# A helical minibinder on the surface of an Acetobacteraceae lysozyme

The surface that the binder covers on this lysozyme from Acetobacteraceae combines glycine-rich loops with the faces of several helices. Arginines are scattered across it, among exposed backbone and a few aromatic and aliphatic side chains.

Target sequence: MRGRSFIERHEEQRGVSNHLHWPGGASGVTLGPGYDMRDRSQAEIEQKLRDVGINSNLASRVAAGGGLRGDAARRFTEDNRNLITLTGDQQRRLLEVNLPSYEAIVRRGIHVYLTQDEFNALVSFVYNPGGGWQGVRAAINSSDKREAVRIIEEQVRSRGKVMPGLIRRRHDEAMLLLEGRY

Starting binder, 93 residues: MRKLTEEEKKRFFALSEEAYEKLKEIAKKEYEGGISDEELEKEVDEVFSEYAEKLASIGVDELEDEDDDENGLYQSSDHILEIMFIKIYASLQ

Predicted starting complex, target first:
Amino acid sequence: MRGRSFIERHEEQRGVSNHLHWPGGASGVTLGPGYDMRDRSQAEIEQKLRDVGINSNLASRVAAGGGLRGDAARRFTEDNRNLITLTGDQQRRLLEVNLPSYEAIVRRGIHVYLTQDEFNALVSFVYNPGGGWQGVRAAINSSDKREAVRIIEEQVRSRGKVMPGLIRRRHDEAMLLLEGRY
Amino acid sequence: MRKLTEEEKKRFFALSEEAYEKLKEIAKKEYEGGISDEELEKEVDEVFSEYAEKLASIGVDELEDEDDDENGLYQSSDHILEIMFIKIYASLQ
């Protein structure tokens, strides 16, 4: 619970998480906190969006972006920039549905004991990684939390620009990892 | 800041897709439990090195403009690859 609320706080501050967006590269159309549609069927997407309270017509229109990738996903996102605006409750529900996948990443990647606070910090980081996860997992598995924190605190850019919200998030993640401070 | 040509954009997307597919195969191995941490690191490093160099050769790392939707780019070549890998893992879970 505290780990989800920690992530929710930081995702809510982004603003772009309530619209369709495209993270770059080979990414698919992305909605909410970390819901990338590239490798998902339209049927799966429709059902998941209805489960979080999006009406059937809107869910179908958003799901038309399913399976798109790269430039096609970028174009769909631009053409449909104002298609959907998630409520805070819809963003929270979508986070709840996505979070287990990111928790599994940490469980598979980390082979040393983690306190609940340490686990929650790492889940928050992989949920919006910015880069560096392989370095962080290697540092944690070598019992070098200071190196893990150094890497985490470097991940402050989005689209080449330093973002004040990421600076705060990485600092909060570092404090949660080192000191259990929420 | 420079804009990529249409041919450079095509190469960017083609390289990104190639890297994605290679990373997906690595992630499937790890998800299925058939790869050691040491071998995982080696395979990931090989893909990251190869594609970071190829992406850098078309100038991706020199595009630091925050509004680079016209070029279809996101971040540095290393960050693009890492973000894709994390998203692949999430999709397998």
């Amino acid at each position: 619970m505290r780990g989800r609320s920690f992530i929710e706080r930081h995702e809510e501050q982004r603003g772009v998480s309530n619209h369709l967006h495209w993270p770059g590269g080979a990414s698919g159309v992305t909605l909410g906190p970390g819901y990338d549609m590239r490798d998902r069927s339209q049927a799966e997407i429709e059902q998941k969006l209805r489960d979080v309270g999006i009406n059937s017509n809107l869910a179908s229109r958003v799901a038309a972006g399913g399976g798109l990738r790269g430039d096609a996903a970028r174009r769909f996102t631009e053409d449909n920039r104002n298609l959907i605006t998630l409520t805070g409750d819809q963003q929270r529900r979508l986070l709840e549905v996505n979070l287990p996948s990111y928790e599994a990443i940490v469980r598979r990647g980390i082979h040393v004991y983690l306190t609940q606070d340490e686990f929650n910090a790492l889940v928050s980081f992989v949920y919006n990684p910015g880069g560096g996860w392989q370095g962080v997992r290697a540092a944690i598995n070598s019992s070098d939390k200071r190196e893990a924190v150094r890497i985490i605190e470097e991940q402050v850019r989005s689209r080449g620009k330093v973002m004040p919200g990421l600076i705060r998030r990485r600092h909060d993640e570092a404090m949660l990892l080192l000191e259990g401070r929420y | 800041m420079r804009k990529l040509t249409e041919e450079e954009k095509k190469r960017f997307f083609a390289l990104s897709e190639e890297a994605y597919e290679k990373l997906k195969e690595i992630a499937k191995k790890e998800y299925e439990g058939g790869i050691s941490d040491e071998e995982l690191e080696k395979e990931v490093d090989e893909v990251f090195s190869e594609y970071a160099e190829k992406l850098a050769s078309i100038g991706v790392d020199e595009l630091e403009d925050e509004d680079d939707d016209e070029n279809g780019l996101y971040q540095s070549s290393d960050h693009i690859l890492e973000i894709m890998f994390i998203k692949i893992y999430a999709s397998l879970q």

At the start, binder helix 1 runs past the target's W22, A26, R38 and D39 to its R108. Helix 2 meets target H111 and R137, a long loop passes target R159, and helix 3 lies against target Y102, I105, P129 and W133. All structures and outcomes here come from computation, with none measured by experiment.

## Step 1: Y31F, E41D and Y74P

The design with Y31F, E41D and Y74P is predicted to outperform the starting binder and becomes the running best. In binder helix 2, E41 has no steady partner, whereas the shorter D41 hydrogen-bonds to target Q134 and forms a salt bridge with target R137. F31 keeps the tyrosine's contacts with target R108. In the loop, P74 gives up packing against target R159, which binder E64 and D68 engage as the pose shifts. The new charge pairs may explain the gain, but no swap is tested alone.

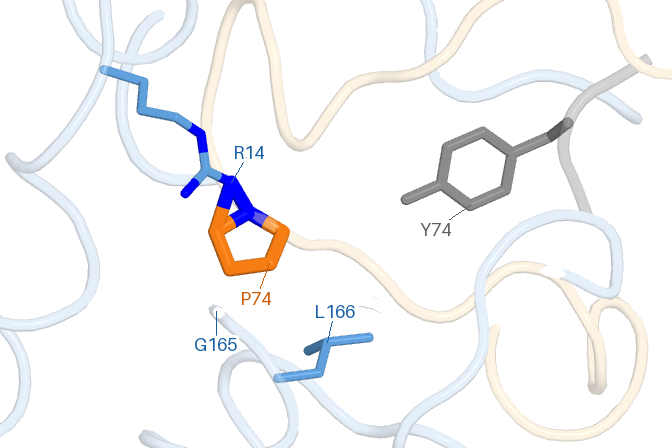
Y74P near target R14, G165 and L166, with the old binder laid onto the new pose, the old side chain gray, the new one orange and target residues blue. Dashes in these pictures mark polar contacts in a single prediction; the description keeps to bonds found in a majority of the models.

## Step 2: F13S and A90G

Given F13S and A90G, the binder is expected to bind far worse, and the running best stands. In helix 1, F13 rests against target W22, G70 and D71, while serine only grazes target G25. In helix 3, G90 keeps the backbone hydrogen bond to target S101 and adds one to target R40, but loses alanine's packing against target Y102. Both swaps remove nonpolar contact, a plausible cause of the drop.

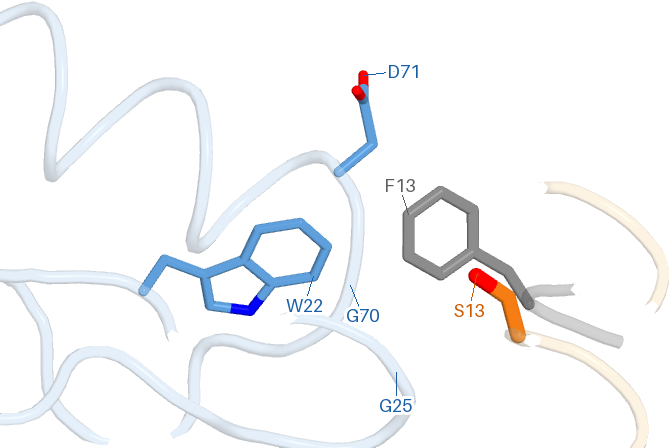
F13S with target W22, G25, G70 and D71.

## Step 3: D68E, S91R and Q93T

Carrying D68E, S91R and Q93T, the binder is modelled as about equal to the running best, so the swaps are dropped. In helix 3, S91 hardly reaches target D39, while arginine bonds to that residue's backbone and pairs with target E44, though close to the positive target R40. E68 loses the loop's salt bridge to target R159, and T93 stays against target S101 and A104. Gains and losses may cancel.

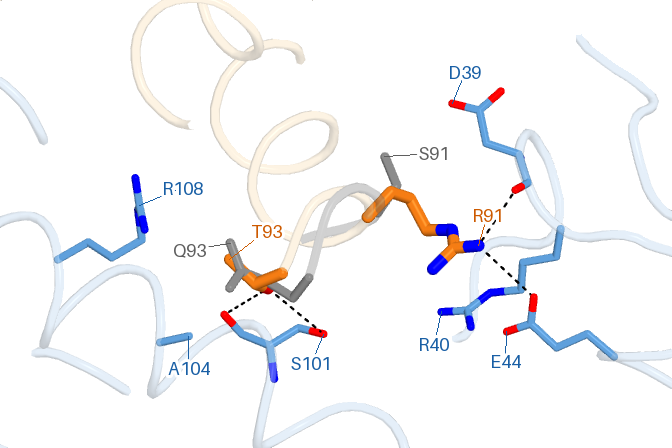
Q93T and S91R with target D39, R40, E44, S101 and A104.

## Step 4: V44E and S76E

Per the model, V44E and S76E lower affinity, and neither is kept. In helix 2, valine's packing against target Q134 gives way to salt bridges with target R108 and R137. The pose shifts, however, and binder D37 loses its own bridge to target R137, while F31 stops packing against target R108. The new acid may compete for partners already in use. Loop position 76 has no steady contact before or after.

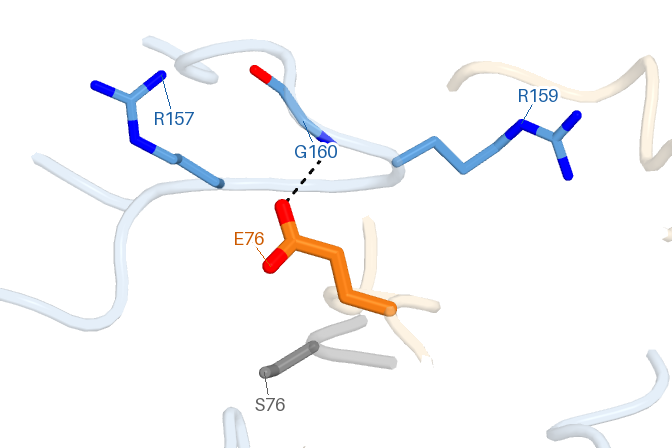
S76E near target R157, R159 and G160, with the old binder laid onto the new pose.

## Step 5: F31D and S91L

Under F31D and S91L, predicted binding is far worse, and the running best stands. Beforehand, F31 lies against target R108 at the end of helix 1, and S91 only brushes target D39. The variant cannot be placed reliably on the target, so contacts cannot explain the loss or assign it to either swap.

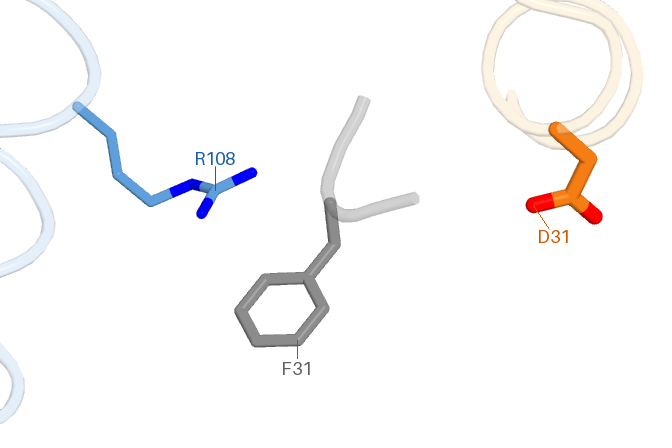
F31D beside target R108, with the variant laid onto the earlier design's pose.

## Step 6: E30H and F31K

When E30H and F31K go into the binder, computed affinity roughly holds, and the pair is set aside. Both original residues lean on target R108. Histidine barely reaches it, and lysine, which shares its charge, finds no steady partner. Binder D37 also loses its bridge to target R137, but helix 3 gains contacts with target G24, A26 and P33, which may compensate.

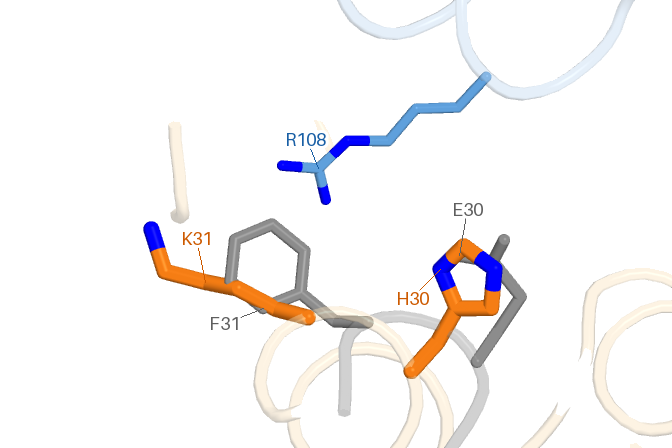
E30H and F31K beside target R108.

## Step 7: D37T and D68Y

The design with D37T and D68Y is predicted to underperform the running best and is discarded. In helix 2, D37 hydrogen-bonds to target H111 and pairs with target R137, whereas neutral threonine only skims the arginine. Y68 trades a salt bridge with target R159 for packing against target R159 and G160. Since step 3 loses that bridge without net cost, D37T is the likelier cause, though it is not isolated.

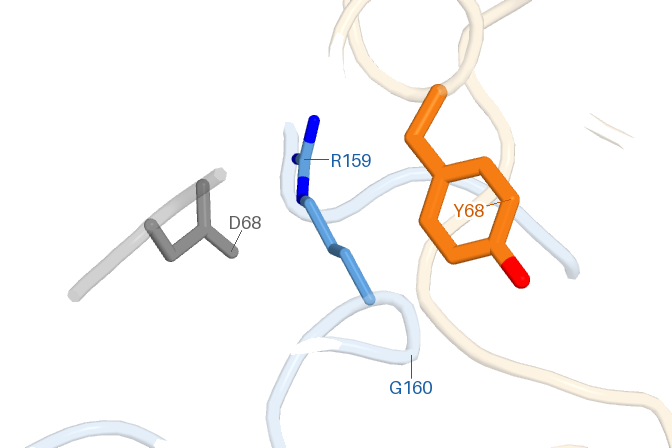
D68Y with target R159 and G160, the old binder laid onto the new pose.

## Step 8: S16M and Q75G

If the binder is given S16M and Q75G, it is expected to bind better, and this design becomes the running best. In helix 1, M16 covers target G25 and A26 as serine does, but offers them more nonpolar surface. Position 75 touches the target only lightly in either form, although glycine may let the binder loop settle differently. The pose shifts and salt bridges from binder E21 and K24 disappear, so the contacts alone do not account for the gain.

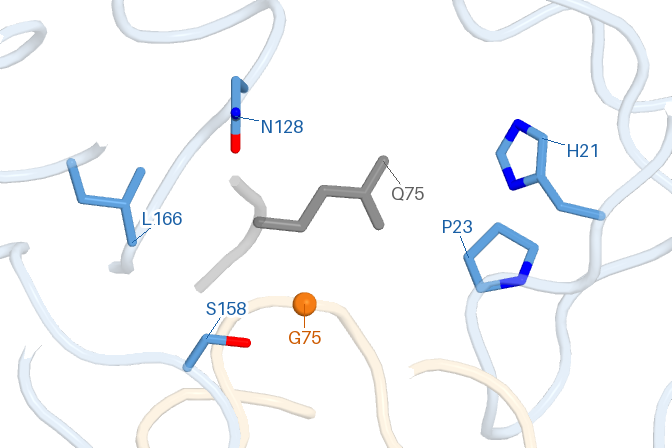
Q75G with target H21, P23, N128, S158 and L166.

## Step 9: M84Q and K87Q

With M84Q and K87Q, the binder is predicted to be about as strong as the running best, which stays. Both helix 3 residues initially make only glancing contact. Q84 lies against target A26 and hydrogen-bonds to the target's S27 and G24 backbone, while Q87 bonds to the target's Y102 and P33 backbone. These bonds may only repay the cost of taking polar groups out of water.

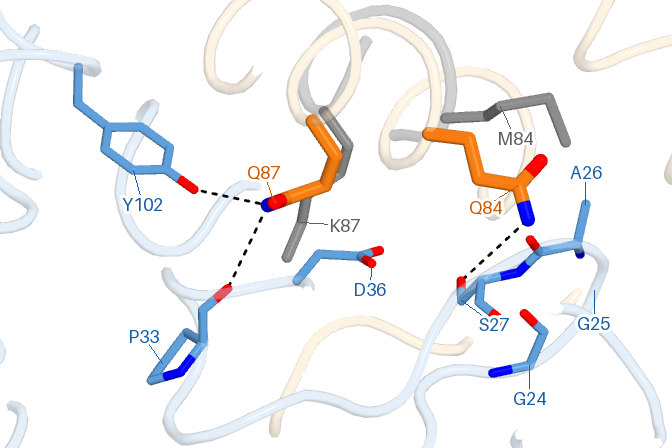
K87Q and M84Q with target G24, A26, S27, P33 and Y102.

## Step 10: F31K and G72A

In the model, F31K and G72A leave affinity about unchanged, and neither is retained. K31 replaces ring packing against target R108 with a backbone hydrogen bond. In the loop, A72 loses glycine's backbone bond to target G25, while binder Y20 regains contact with target A26. As in step 6, the ring at position 31 appears dispensable.

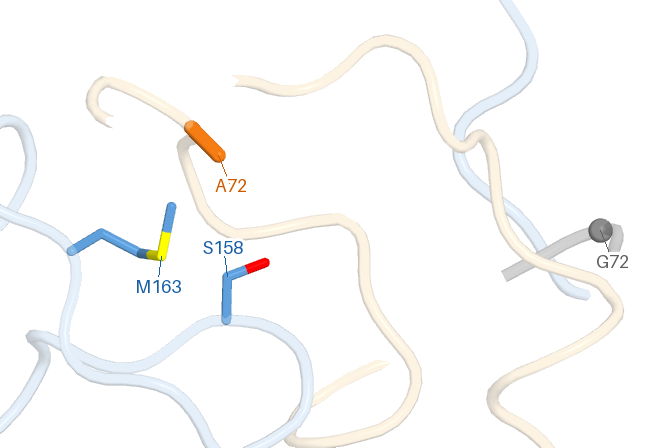
G72A near target S158 and M163, with the old binder laid onto the new pose.

## Step 11: F13K, G72N and Q93W

Under F13K, G72N and Q93W, modelled binding is far worse, so the running best remains. K13 gives up the ring's seat on target W22, G70 and D71, and scarcely meets that aspartate despite their opposite charges. N72 loses the backbone bond to target G25, while W93 keeps glutamine's partners, target S101 and A104. Step 10 tolerates losing the same backbone bond, so suspicion falls on the removal of F13, a feature shared with step 2.

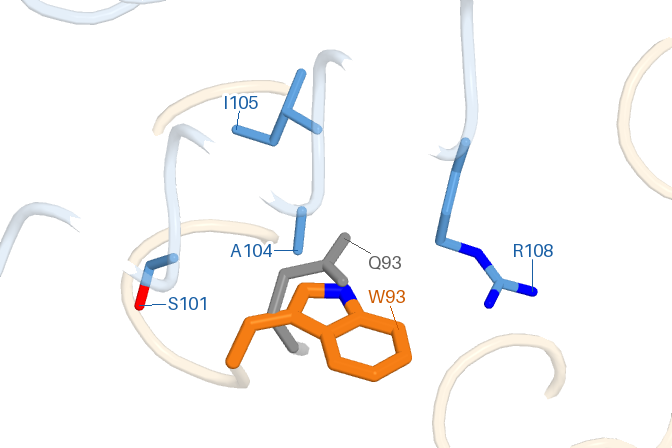
Q93W with target S101, A104, I105 and R108.

## Step 12: E21Y and P74M

When E21Y and P74M are introduced, predicted affinity stays about level, and they are not carried forward. In helix 1, E21 is by now only just touching target R38, and tyrosine finds no lasting partner. M74 turns a light contact with target R159 into a backbone hydrogen bond, and neighbouring L73 gains contacts with target W22 and G25. The contacts do not explain why these additions bring no benefit.

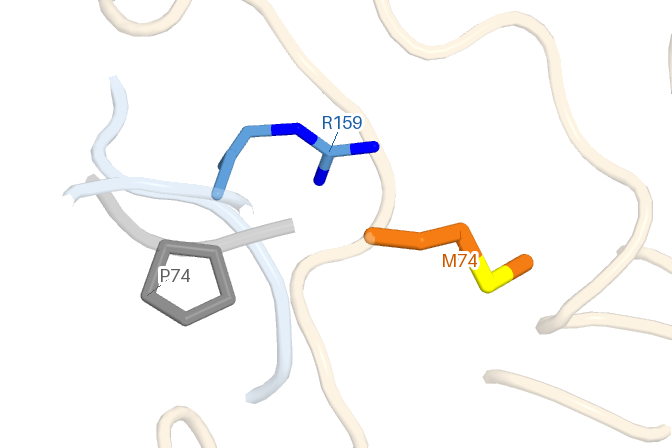
P74M beside target R159, with the old binder laid onto the new pose.

## Step 13: M84Q and Y89L

The design with M84Q and Y89L is computed to outperform the running best and replaces it. Where methionine only grazes target A26, Q84 packs against it and hydrogen-bonds to target S27. Further along helix 3, L89 keeps tyrosine's contact with target I105 using a smaller, aliphatic side chain. As the pose shifts, binder Y20 regains target A26 and E21 pairs again with target R38. M84Q brings no net gain alongside K87Q in step 9, so the accompanying swap matters: leucine may fit better, or losing K87 may have masked a benefit.

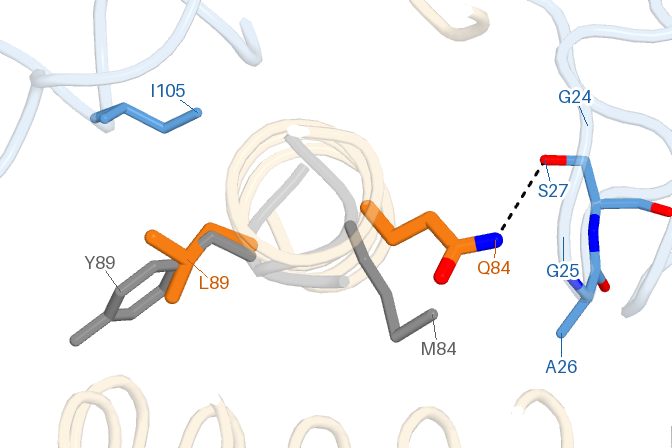
M84Q and Y89L with target G24, G25, A26, S27 and I105.

## Step 14: D68S and G72Q

Given D68S and G72Q, the binder is expected to bind much as before, and the running best is unchanged. Serine drops the salt bridge to target R159, and position 72 exchanges a faint contact with target L166 for one with target R159. Together with step 3, this suggests that the loop's charge pair contributes little.

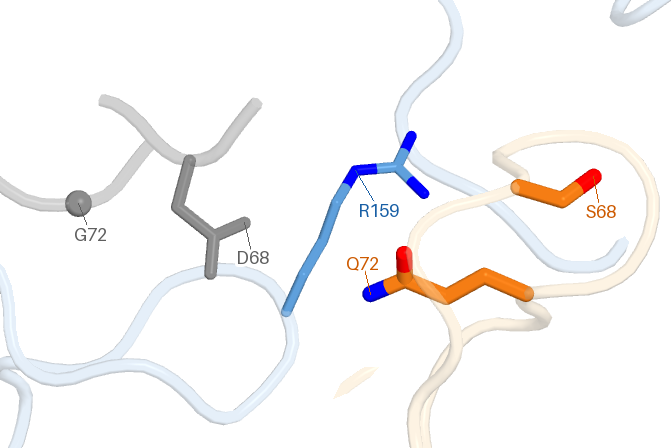
G72Q and D68S beside target R159, with the old binder laid onto the new pose.

## Step 15: N71E and P74Y

Carrying N71E and P74Y, the binder is modelled as roughly matching the running best, and both swaps are left behind. In the loop, N71 bonds to the backbone of target Q13 and lies against target R14. Glutamate, lacking the amide's hydrogen-bond donor, makes only light contacts. Y74 exchanges proline's packing against target N128 and P129 for packing against target P23 and a backbone bond to target S158. The loop seems to have several comparable arrangements.

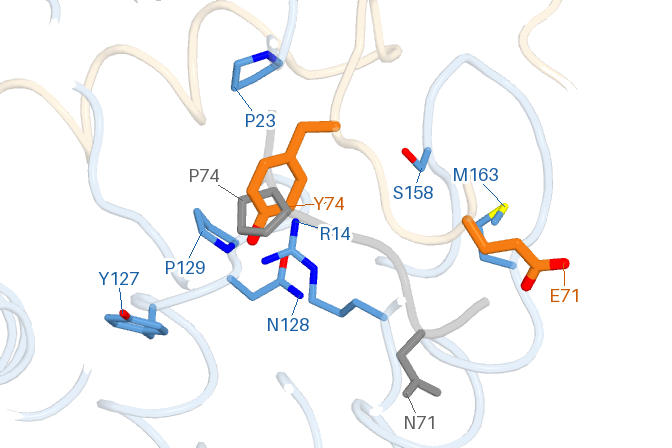
P74Y and N71E with target R14, P23, N128, P129 and S158, the old binder laid onto the new pose.

## Step 16: K24R, S76H and I83M

Per the model, K24R, S76H and I83M hardly alter affinity, and the running best stands. In helix 1, R24 preserves the salt bridge to target D39 but approaches the like charge of target R38. H76 loosens the loop's contact with target R159, while M83 in helix 3 keeps target P129 and also reaches target P23. These small changes plausibly balance.

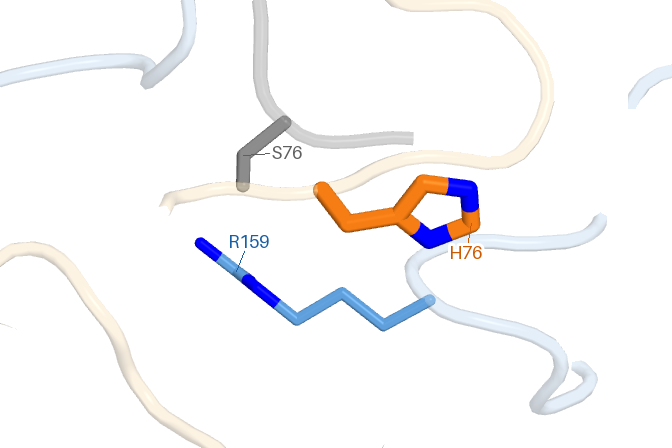
S76H beside target R159, with the old binder laid onto the new pose.

## The resulting design and what the target asks of it

The best design overall comes from step 13 and is predicted to bind far better than the start. It carries Y31F, E41D, Y74P, S16M, Q75G, M84Q and Y89L.

Final sequence: MRKLTEEEKKRFFALMEEAYEKLKEIAKKEFEGGISDEELDKEVDEVFSEYAEKLASIGVDELEDEDDDENGLPGSSDHILEIQFIKILASLQ

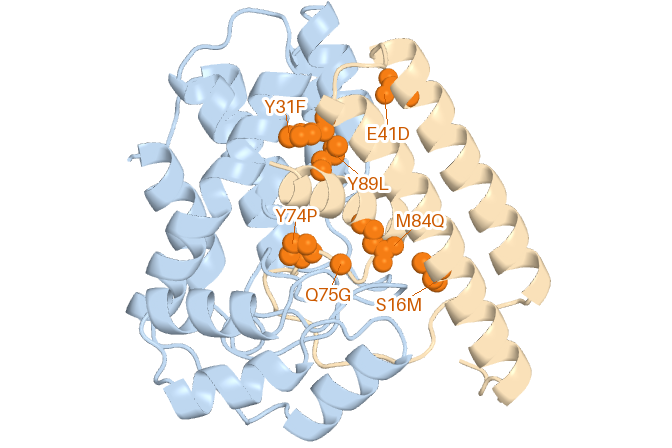
The whole final complex, with the target pale blue, the binder pale orange and side chains that differ from the start as orange spheres.

The predictions favor nonpolar packing supported by well-placed acids, although grouped swaps make each residue's role an inference. The clearest case is an aromatic ring at binder position 13, against target W22, G70 and D71. Aspartates at binder positions 37 and 41 suit the target's H111, Q134 and R137. The favored design also places methionine 16 over target G25 and A26, glutamine 84 beside target S27, leucine 89 on target I105 and alanine 90 on target Y102. Binder E17, Y20 and I86 make contacts in both the starting and final complexes, but are never varied.

The predictions are more permissive in the binder loop, where P74 and G75 accompany gains but many swaps make little difference, and at position 31, which accepts lysine. They argue against replacing F13 with a small polar or charged residue, and against the pairings D37T with D68Y, V44E with S76E, and F31D with S91L. An added hydrogen bond or salt bridge is not enough to raise predicted affinity, and should be weighed against the contacts that change around it.